The target is a DUF503 domain-containing protein from Syntrophomonadaceae.

Target sequence: MVVIYGKVELHLPYSQSLKEKRQVVKSISDRVRKRFNISIAEVAGHNLWQASTLGFSAVAKSYAETERFVQALKETLDLHDEEAHVIDFEYDYVGPQP

Starting binder sequence: SNPEAESKIILIEFLIAAIVAVGDDDPELIRLVIARIKQLLNELSEEDRQEAFARIEKMIEEEADPENKERLRAVLEELKAARKSQ

The predicted pose of the binder on its target:
């Protein structure tokens, strides 16, 4: 198995309050958790109406699946396209030598 | 702490969460994850290293599953001991 970990920076152009931003972030996080066995949480931007940084980690079955996992995660995050935009996606991984 | 140190502490927190997710399924992967955490900790000042330990202690306190609590306590003790053996 391989561990994948990283950070995602989100821009929420239409959010007009902390409550609205938190609702969007929660919706994204819940959707991601439903699709993946993943740990994900807001780690920066807690007091910002239109920005959020999410940290994450997950387990993939193999190195061959890591690229598919990352692509699927990006696609899942982009499903909130009108509410949130992925500005940056940084990750690394830990596992046995391929 | 500076932004680079904060970023490393955040990555350590999510690597700790990954240990819980792996559980007993892959002991070799757990060893590799611990080694990566040690590498990140070695890049931190003593002050930032202590902050990372404090965040791990908070994660242990908030962990609801007693088996995961015990697992994480063992990991934290290993991380603290590693600095002294270098």
């Amino acid at each position: 198995m391989v561990v994948i970990y990283g950070k995602v920076e989100l821009h929420l152009p239409y959010s007009q309050s902390l409550k609205e931003k938190r609702q969007v972030v929660k919706s994204i996080s819940d959707r991601v958790r439903k699709r993946f066995n993943i740990s994900i949480a807001e780690v920066a931007g807690h007091n910002l109406w239109q920005a959020s940084t999410l940290g994450f980690s997950a387990v993939a079955k193999s190195y061959a699946e890591t690229e598919r996992f990352v692509q699927a995660l990006k696609e899942t995050l982009d499903l909130h396209d009108e509410e949130a935009h992925v500005i940056d996606f940084e990750y690394d991984y830990v596992g046995p030598q391929p | 702490s500076n932004p680079e140190a904060e970023s490393k502490i955040i990555l350590i927190e999510f690597l700790i969460a990954a240990i819980v997710a792996v559980g007993d399924d892959d002991p070799e992967l757990i060893r590799l994850v611990i080694a990566r955490i040690k590498q990140l900790l070695n890049e931190l000042s003593e002050e930032d290293r202590q902050e990372a330990f404090a965040r791990i202690e908070k994660m242990i306190e908030e962990e609801a599953d007693p088996e995961n609590k015990e697992r994480l306590r063992a990991v934290l003790e290993e991380l603290k001991a590693a600095r002294k053996s270098q």

Every structure and binding outcome described here was predicted by computation, not measured.

## Trial 1: A18L

A18L was predicted to bind far worse than the starting design. Ala18, in the binder's first helix, had rested against target Val3. With leucine, no reliable binding arrangement emerged, suggesting too little room for a larger side chain.

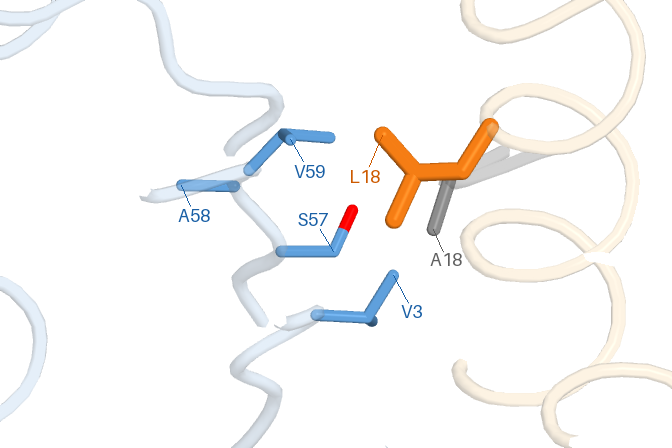
A18L near target Val3, Ser57 and Val59, with the old side chain gray, the new one orange and target residues blue. In every panel, a dashed line is a polar contact in that particular model; the discussion ignores those that don't recur across predictions.

## Trial 2: D26V+R36L

D26V+R36L was expected to bind far less tightly than the starting design. The binder's loop residue Asp26 had hydrogen-bonded to the backbone of target Met1. Arg36, in the second helix, had formed a salt bridge with target Asp92 and hydrogen bonds to Tyr5 and the Tyr93 backbone. Neither replacement side chain could supply those bonds. The complex could not be modelled reliably, and neither mutation could be blamed alone.

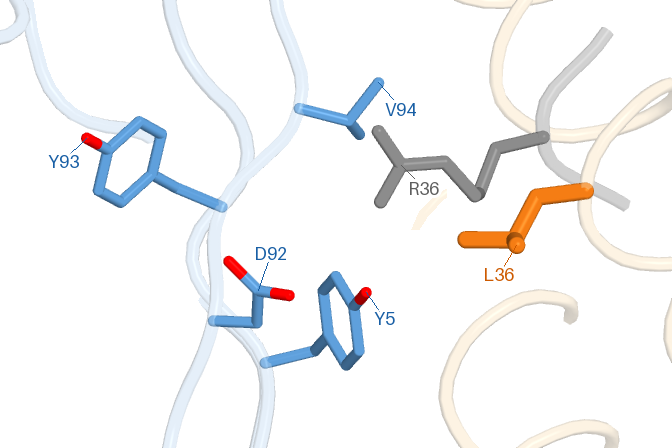
R36L with target Tyr5, Asp92, Tyr93 and Val94.

## Trial 3: L29K

With L29K, predicted binding was strongly disfavored. Leu29, in the second helix, had covered target Met1, Val2 and Val3. The variant's placement was uncertain, but a charge would plausibly be costly on this greasy patch.

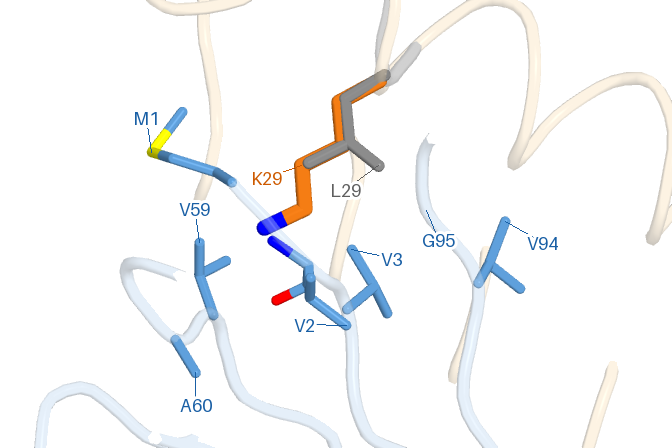
L29K, laid onto the earlier design's pose, near target Met1, Val2 and Val3.

## Trial 4: F14Y

Given F14Y, the model expected essentially unaltered binding. Phe14, in the first helix, had lain across the target's strands at Ser39, Ile40, Ala41, Val43 and Gly55 through Ser57. Tyrosine kept most of that footprint and the backbone hydrogen bond to Ser57. It lost Ile40 and hydrogen-bonded to the Ala41 backbone, apparently an even trade. The starting design stayed.

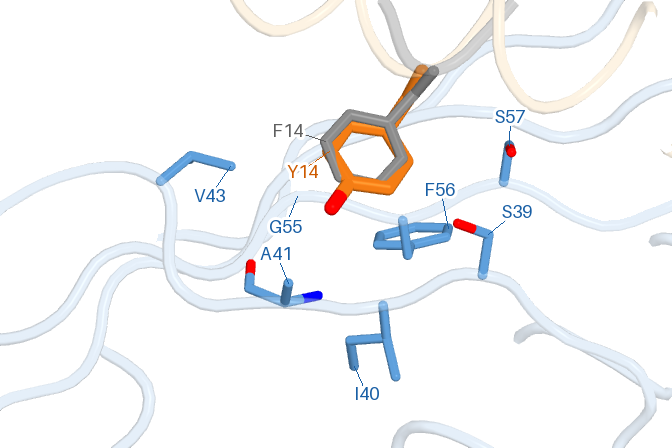
F14Y with target Ser39, Ala41, Val43, Gly55 and Ser57.

## Trial 5: L15Q

The takeaway for L15Q was a large drop in predicted binding. Leu15, in the first helix, had leaned on target Tyr5. Glutamine yielded no dependable complex, perhaps because a polar amide made a poor substitute for hydrocarbon against that ring.

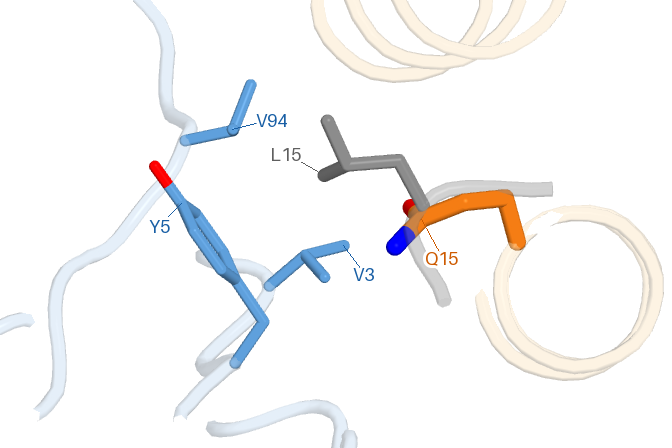
L15Q with target Val3, Tyr5 and Val94.

## Trial 6: V22G+R36H

V22G+R36H came out far looser than the starting design in the predictions. Glycine gave up the contact between first-helix Val22 and target Val59. His36 still reached target Tyr5 and Val94 but lost the bonds to Asp92 and Tyr93. Binder Asp26 also lost its hydrogen bond to Met1. Either mutation could have contributed.

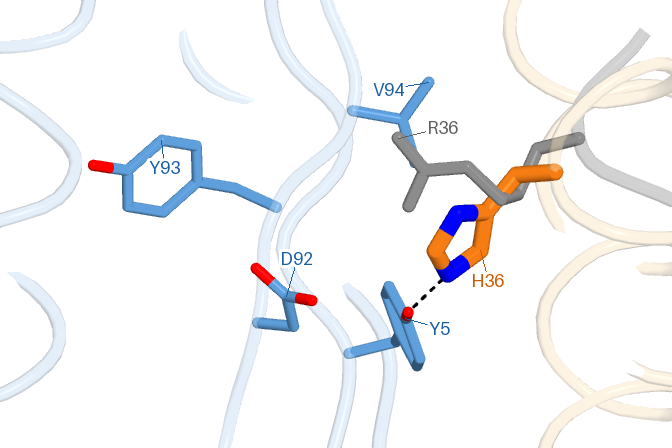
R36H with target Tyr5, Asp92, Tyr93 and Val94.

## Trial 7: R36V

R36V was predicted to bind far worse than the starting design. The short, nonpolar valine kept only the contact with target Val94, suggesting that arginine's reach or polar tip mattered.

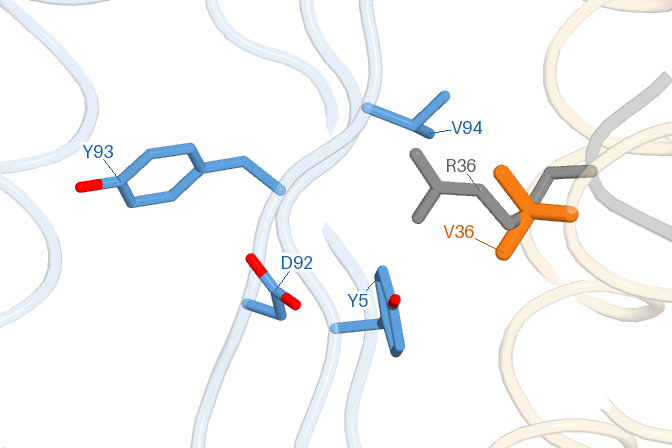
R36V with target Tyr5, Asp92, Tyr93 and Val94.

## Trial 8: R36L

R36L alone was also expected to bind far less tightly. Leucine touched target Tyr5 and Val94 but made none of arginine's polar bonds, and binder Val33 lost touch with Val94. Nonpolar contact was apparently insufficient here.

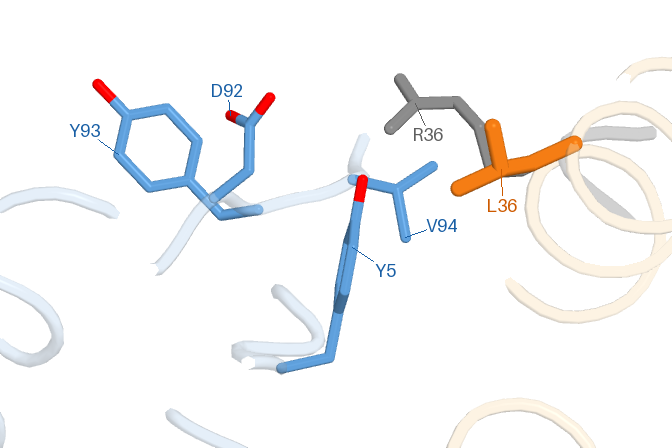
R36L with target Tyr5, Asp92, Tyr93 and Val94.

## Trial 9: R36K

With R36K, predicted binding was about unaffected, and the starting design stayed. Like leucine, lysine touched target Tyr5 and Val94 without a salt bridge or hydrogen bonds, so the contacts did not explain the difference. A long, positive side chain near Asp92 may have mattered more than any particular bond.

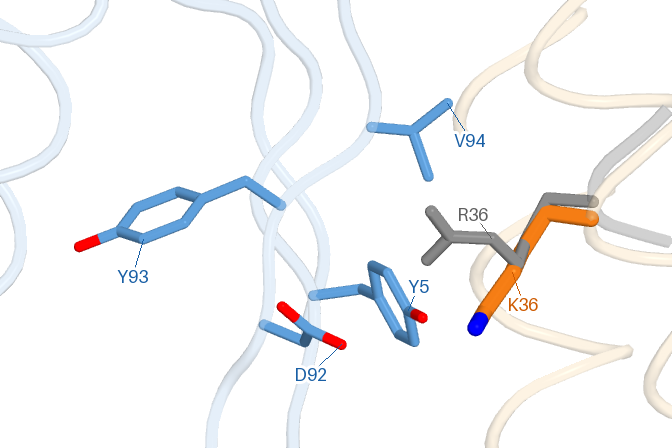
R36K with target Tyr5, Asp92, Tyr93 and Val94.

## Trial 10: D26P+V33T

Given D26P+V33T, the model expected weaker binding than for the starting design. Pro26 still touched target Met1 but lost the hydrogen bond. In the second helix, Val33 had nestled against target Val3 and Val94, which the more polar threonine only grazed. Either loss might have been responsible.

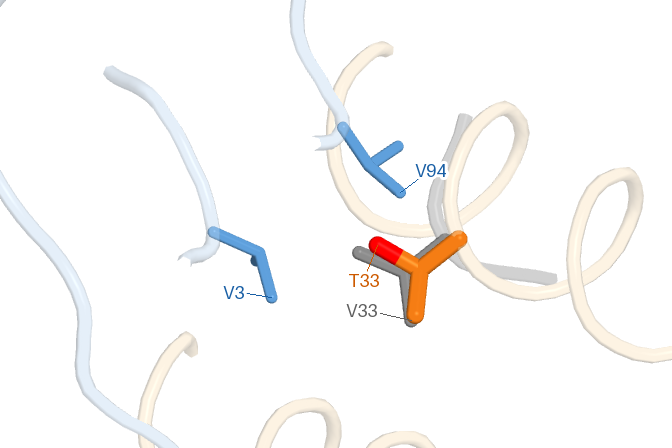
V33T with target Val3 and Val94.

## Trial 11: A17P

The takeaway for A17P was improved predicted binding, making it the best design so far. Ala17, in the first helix, had only brushed target Ser39 and Ser57, whereas proline settled against Ser39. Binder Ile10 gained contact with target Lys7, while Leu32 lost Pro96. Proline usually strains a helix, but here it may have nudged the helix into a better fit.

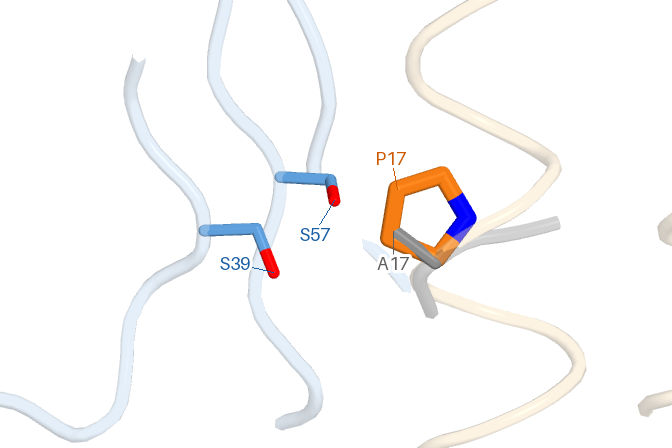
A17P with target Ser39 and Ser57.

## Trial 12: L11Y+L15V

L11Y+L15V came out looser in the predictions than the best design so far. In the first helix, Leu11 had touched target Tyr5 and Gly6. Tyrosine added Lys7 and a hydrogen bond to Glu90, while the smaller Val15 still met Tyr5. However, binder Leu29 and Val33 lost target Val94. Added contacts did not ensure a gain, and the two mutations' effects could not be separated.

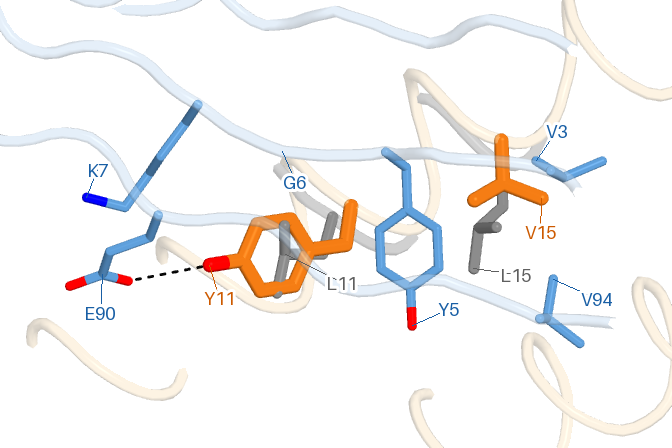
L11Y+L15V with target Tyr5, Gly6, Lys7 and Glu90.

## Trial 13: D26H

D26H was predicted to bind about as well as the best design so far and was not kept. Histidine stayed against target Met1 without the hydrogen bond, suggesting that this bond was dispensable. Binder Val22 and Leu29 also shed some contacts at little apparent cost.

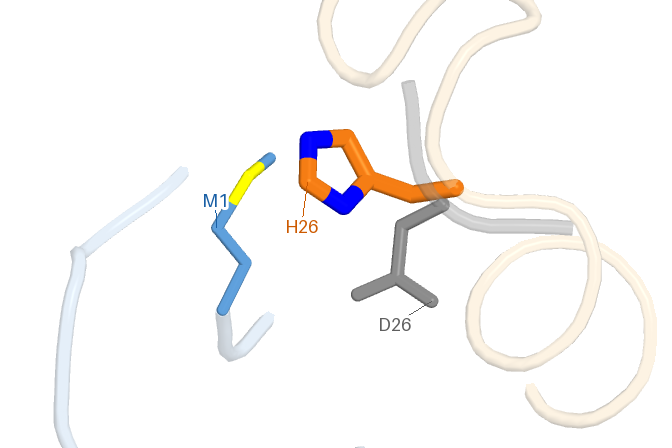
D26H with target Met1.

## Trial 14: I10E+L11F

I10E+L11F was predicted to bind less tightly than the best design so far. First-helix Ile10 had touched target Lys7 and Val43. Glutamate kept Val43 and formed a salt bridge with Lys7, while Phe11 extended leucine's footprint to Lys7. Binder Ser7 stopped resting against Lys7, and Phe14 lost Ser39. Placing a charge beside Val43 may have cost more than the salt bridge repaid, though I10E was not tested alone.

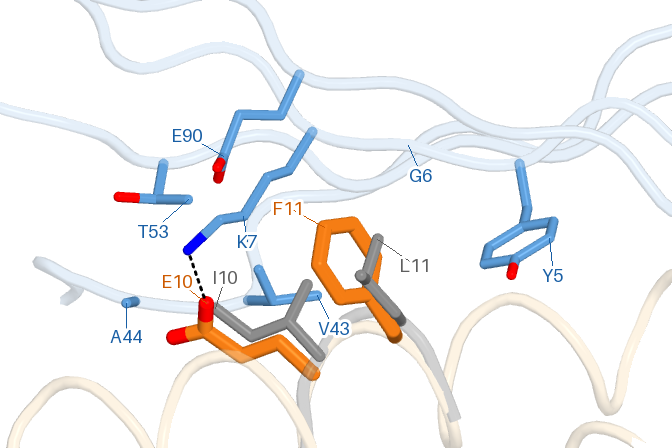
I10E+L11F with target Tyr5, Gly6, Lys7 and Val43.

## Trial 15: F14M+L29Y

With F14M+L29Y, predicted binding was strongly disfavored relative to the best design so far. Met14 held target Gly55 through Ser57 but lost Ser39, Ile40, Ala41 and Val43. Tyr29 kept Met1 and Val3 but lost Val2 and Val94, and binder Pro17 and Val33 also lost contacts. Both helices seemed to fit less closely, so either mutation could have been at fault.

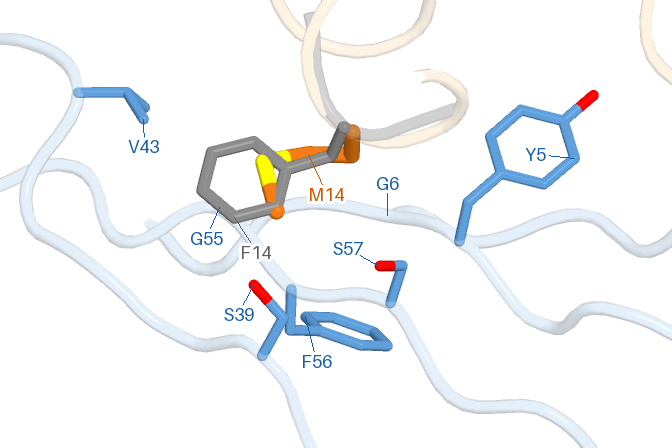
F14M with target Ser39, Val43, Gly55, Phe56 and Ser57.

## Trial 16: L11V+V22I

Given L11V+V22I, the model expected far weaker binding than for the best design so far. Val11 kept target Tyr5 but lost Gly6, and binder Ser7 and Ile10 no longer rested against Lys7. Ile22 kept Val59 and added Met1. The shorter side chain at position 11 may have left a gap.

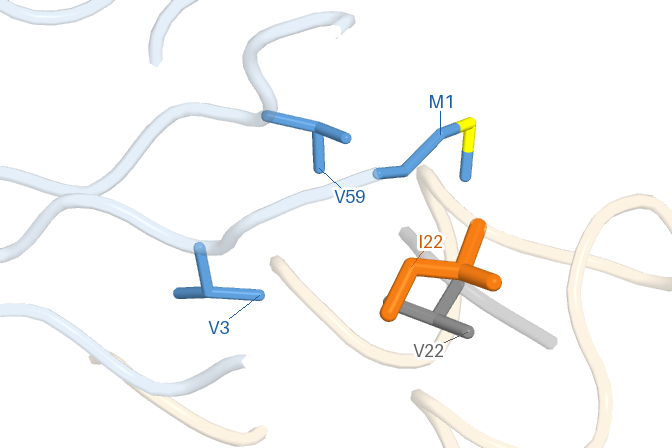
V22I with target Met1, Val3 and Val59.

## Trial 17: L11F+V22I

The takeaway for L11F+V22I was improved predicted binding over the best design so far, and both mutations were kept. Phe11 spanned target Tyr5, Gly6, Lys7 and Glu90, while Ile22 touched Val59 as valine had. Binder Ser7 gained a hydrogen bond to Glu90 and Leu32 regained Pro96, although Leu29 and Val33 lost Val94.

This variant differed from the previous one only at position 11, so phenylalanine was clearly favored over valine, probably because its ring covered the space over Gly6. Whether Ile22 helped remained unknown.

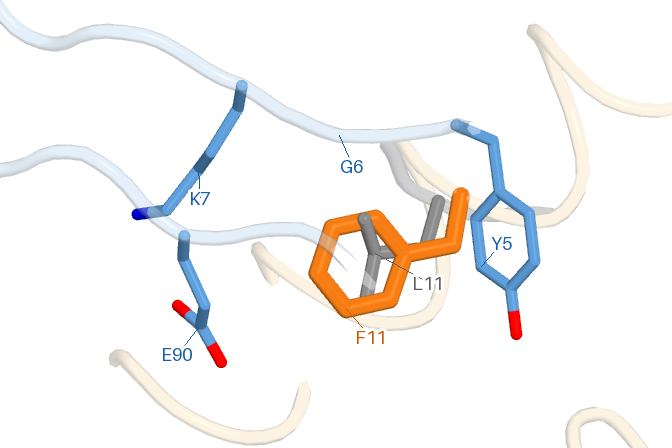
L11F with target Tyr5, Gly6, Lys7 and Glu90.

## The final design

The best design overall carried L11F+A17P+V22I. It was predicted to bind far better than the starting design, with a confidently modelled interface.

Final binder sequence: SNPEAESKIIFIEFLIPAIVAIGDDDPELIRLVIARIKQLLNELSEEDRQEAFARIEKMIEEEADPENKERLRAVLEELKAARKSQ

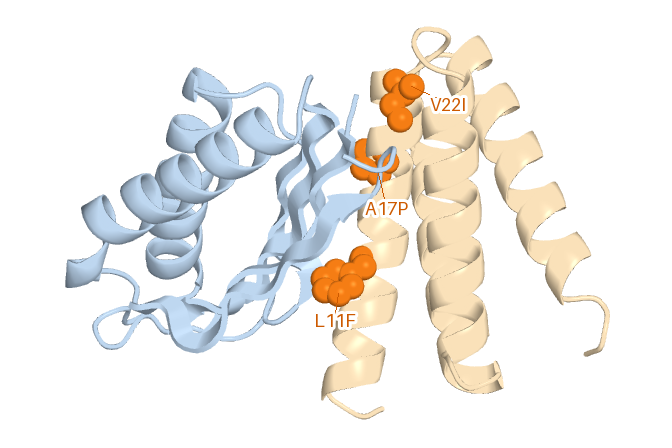
The whole final complex, with the target pale blue, the binder pale orange and the side chains changed by L11F+A17P+V22I as orange spheres.

## What this target wants

The predictions favor a binder whose two helices cover the target's strands with closely fitted, mostly nonpolar side chains. In the first helix, that means phenylalanine or tyrosine at position 14, over target Val43 and Gly55, and phenylalanine at 11, along target Tyr5 through Lys7. They also favor leucine at 15, a small alanine at 18 and proline at 17. The best design had isoleucine at 10 and 22, though neither was tested in isolation.

In the second helix, the predictions favor leucine at 29, against the target's first residues, and a long, positive arginine or lysine at 36, near target Asp92. Valine at 33 is a reasonable choice on weaker evidence, while loop position 26 accepts aspartate or histidine.

The clearest things to avoid are leucine's bulk at 18, polar glutamine at 15, charged lysine at 29, short valine at 11 and nonpolar replacements at 36. A new hydrogen bond or salt bridge is not reason enough to keep a mutation, since several variants gained one without any predicted benefit.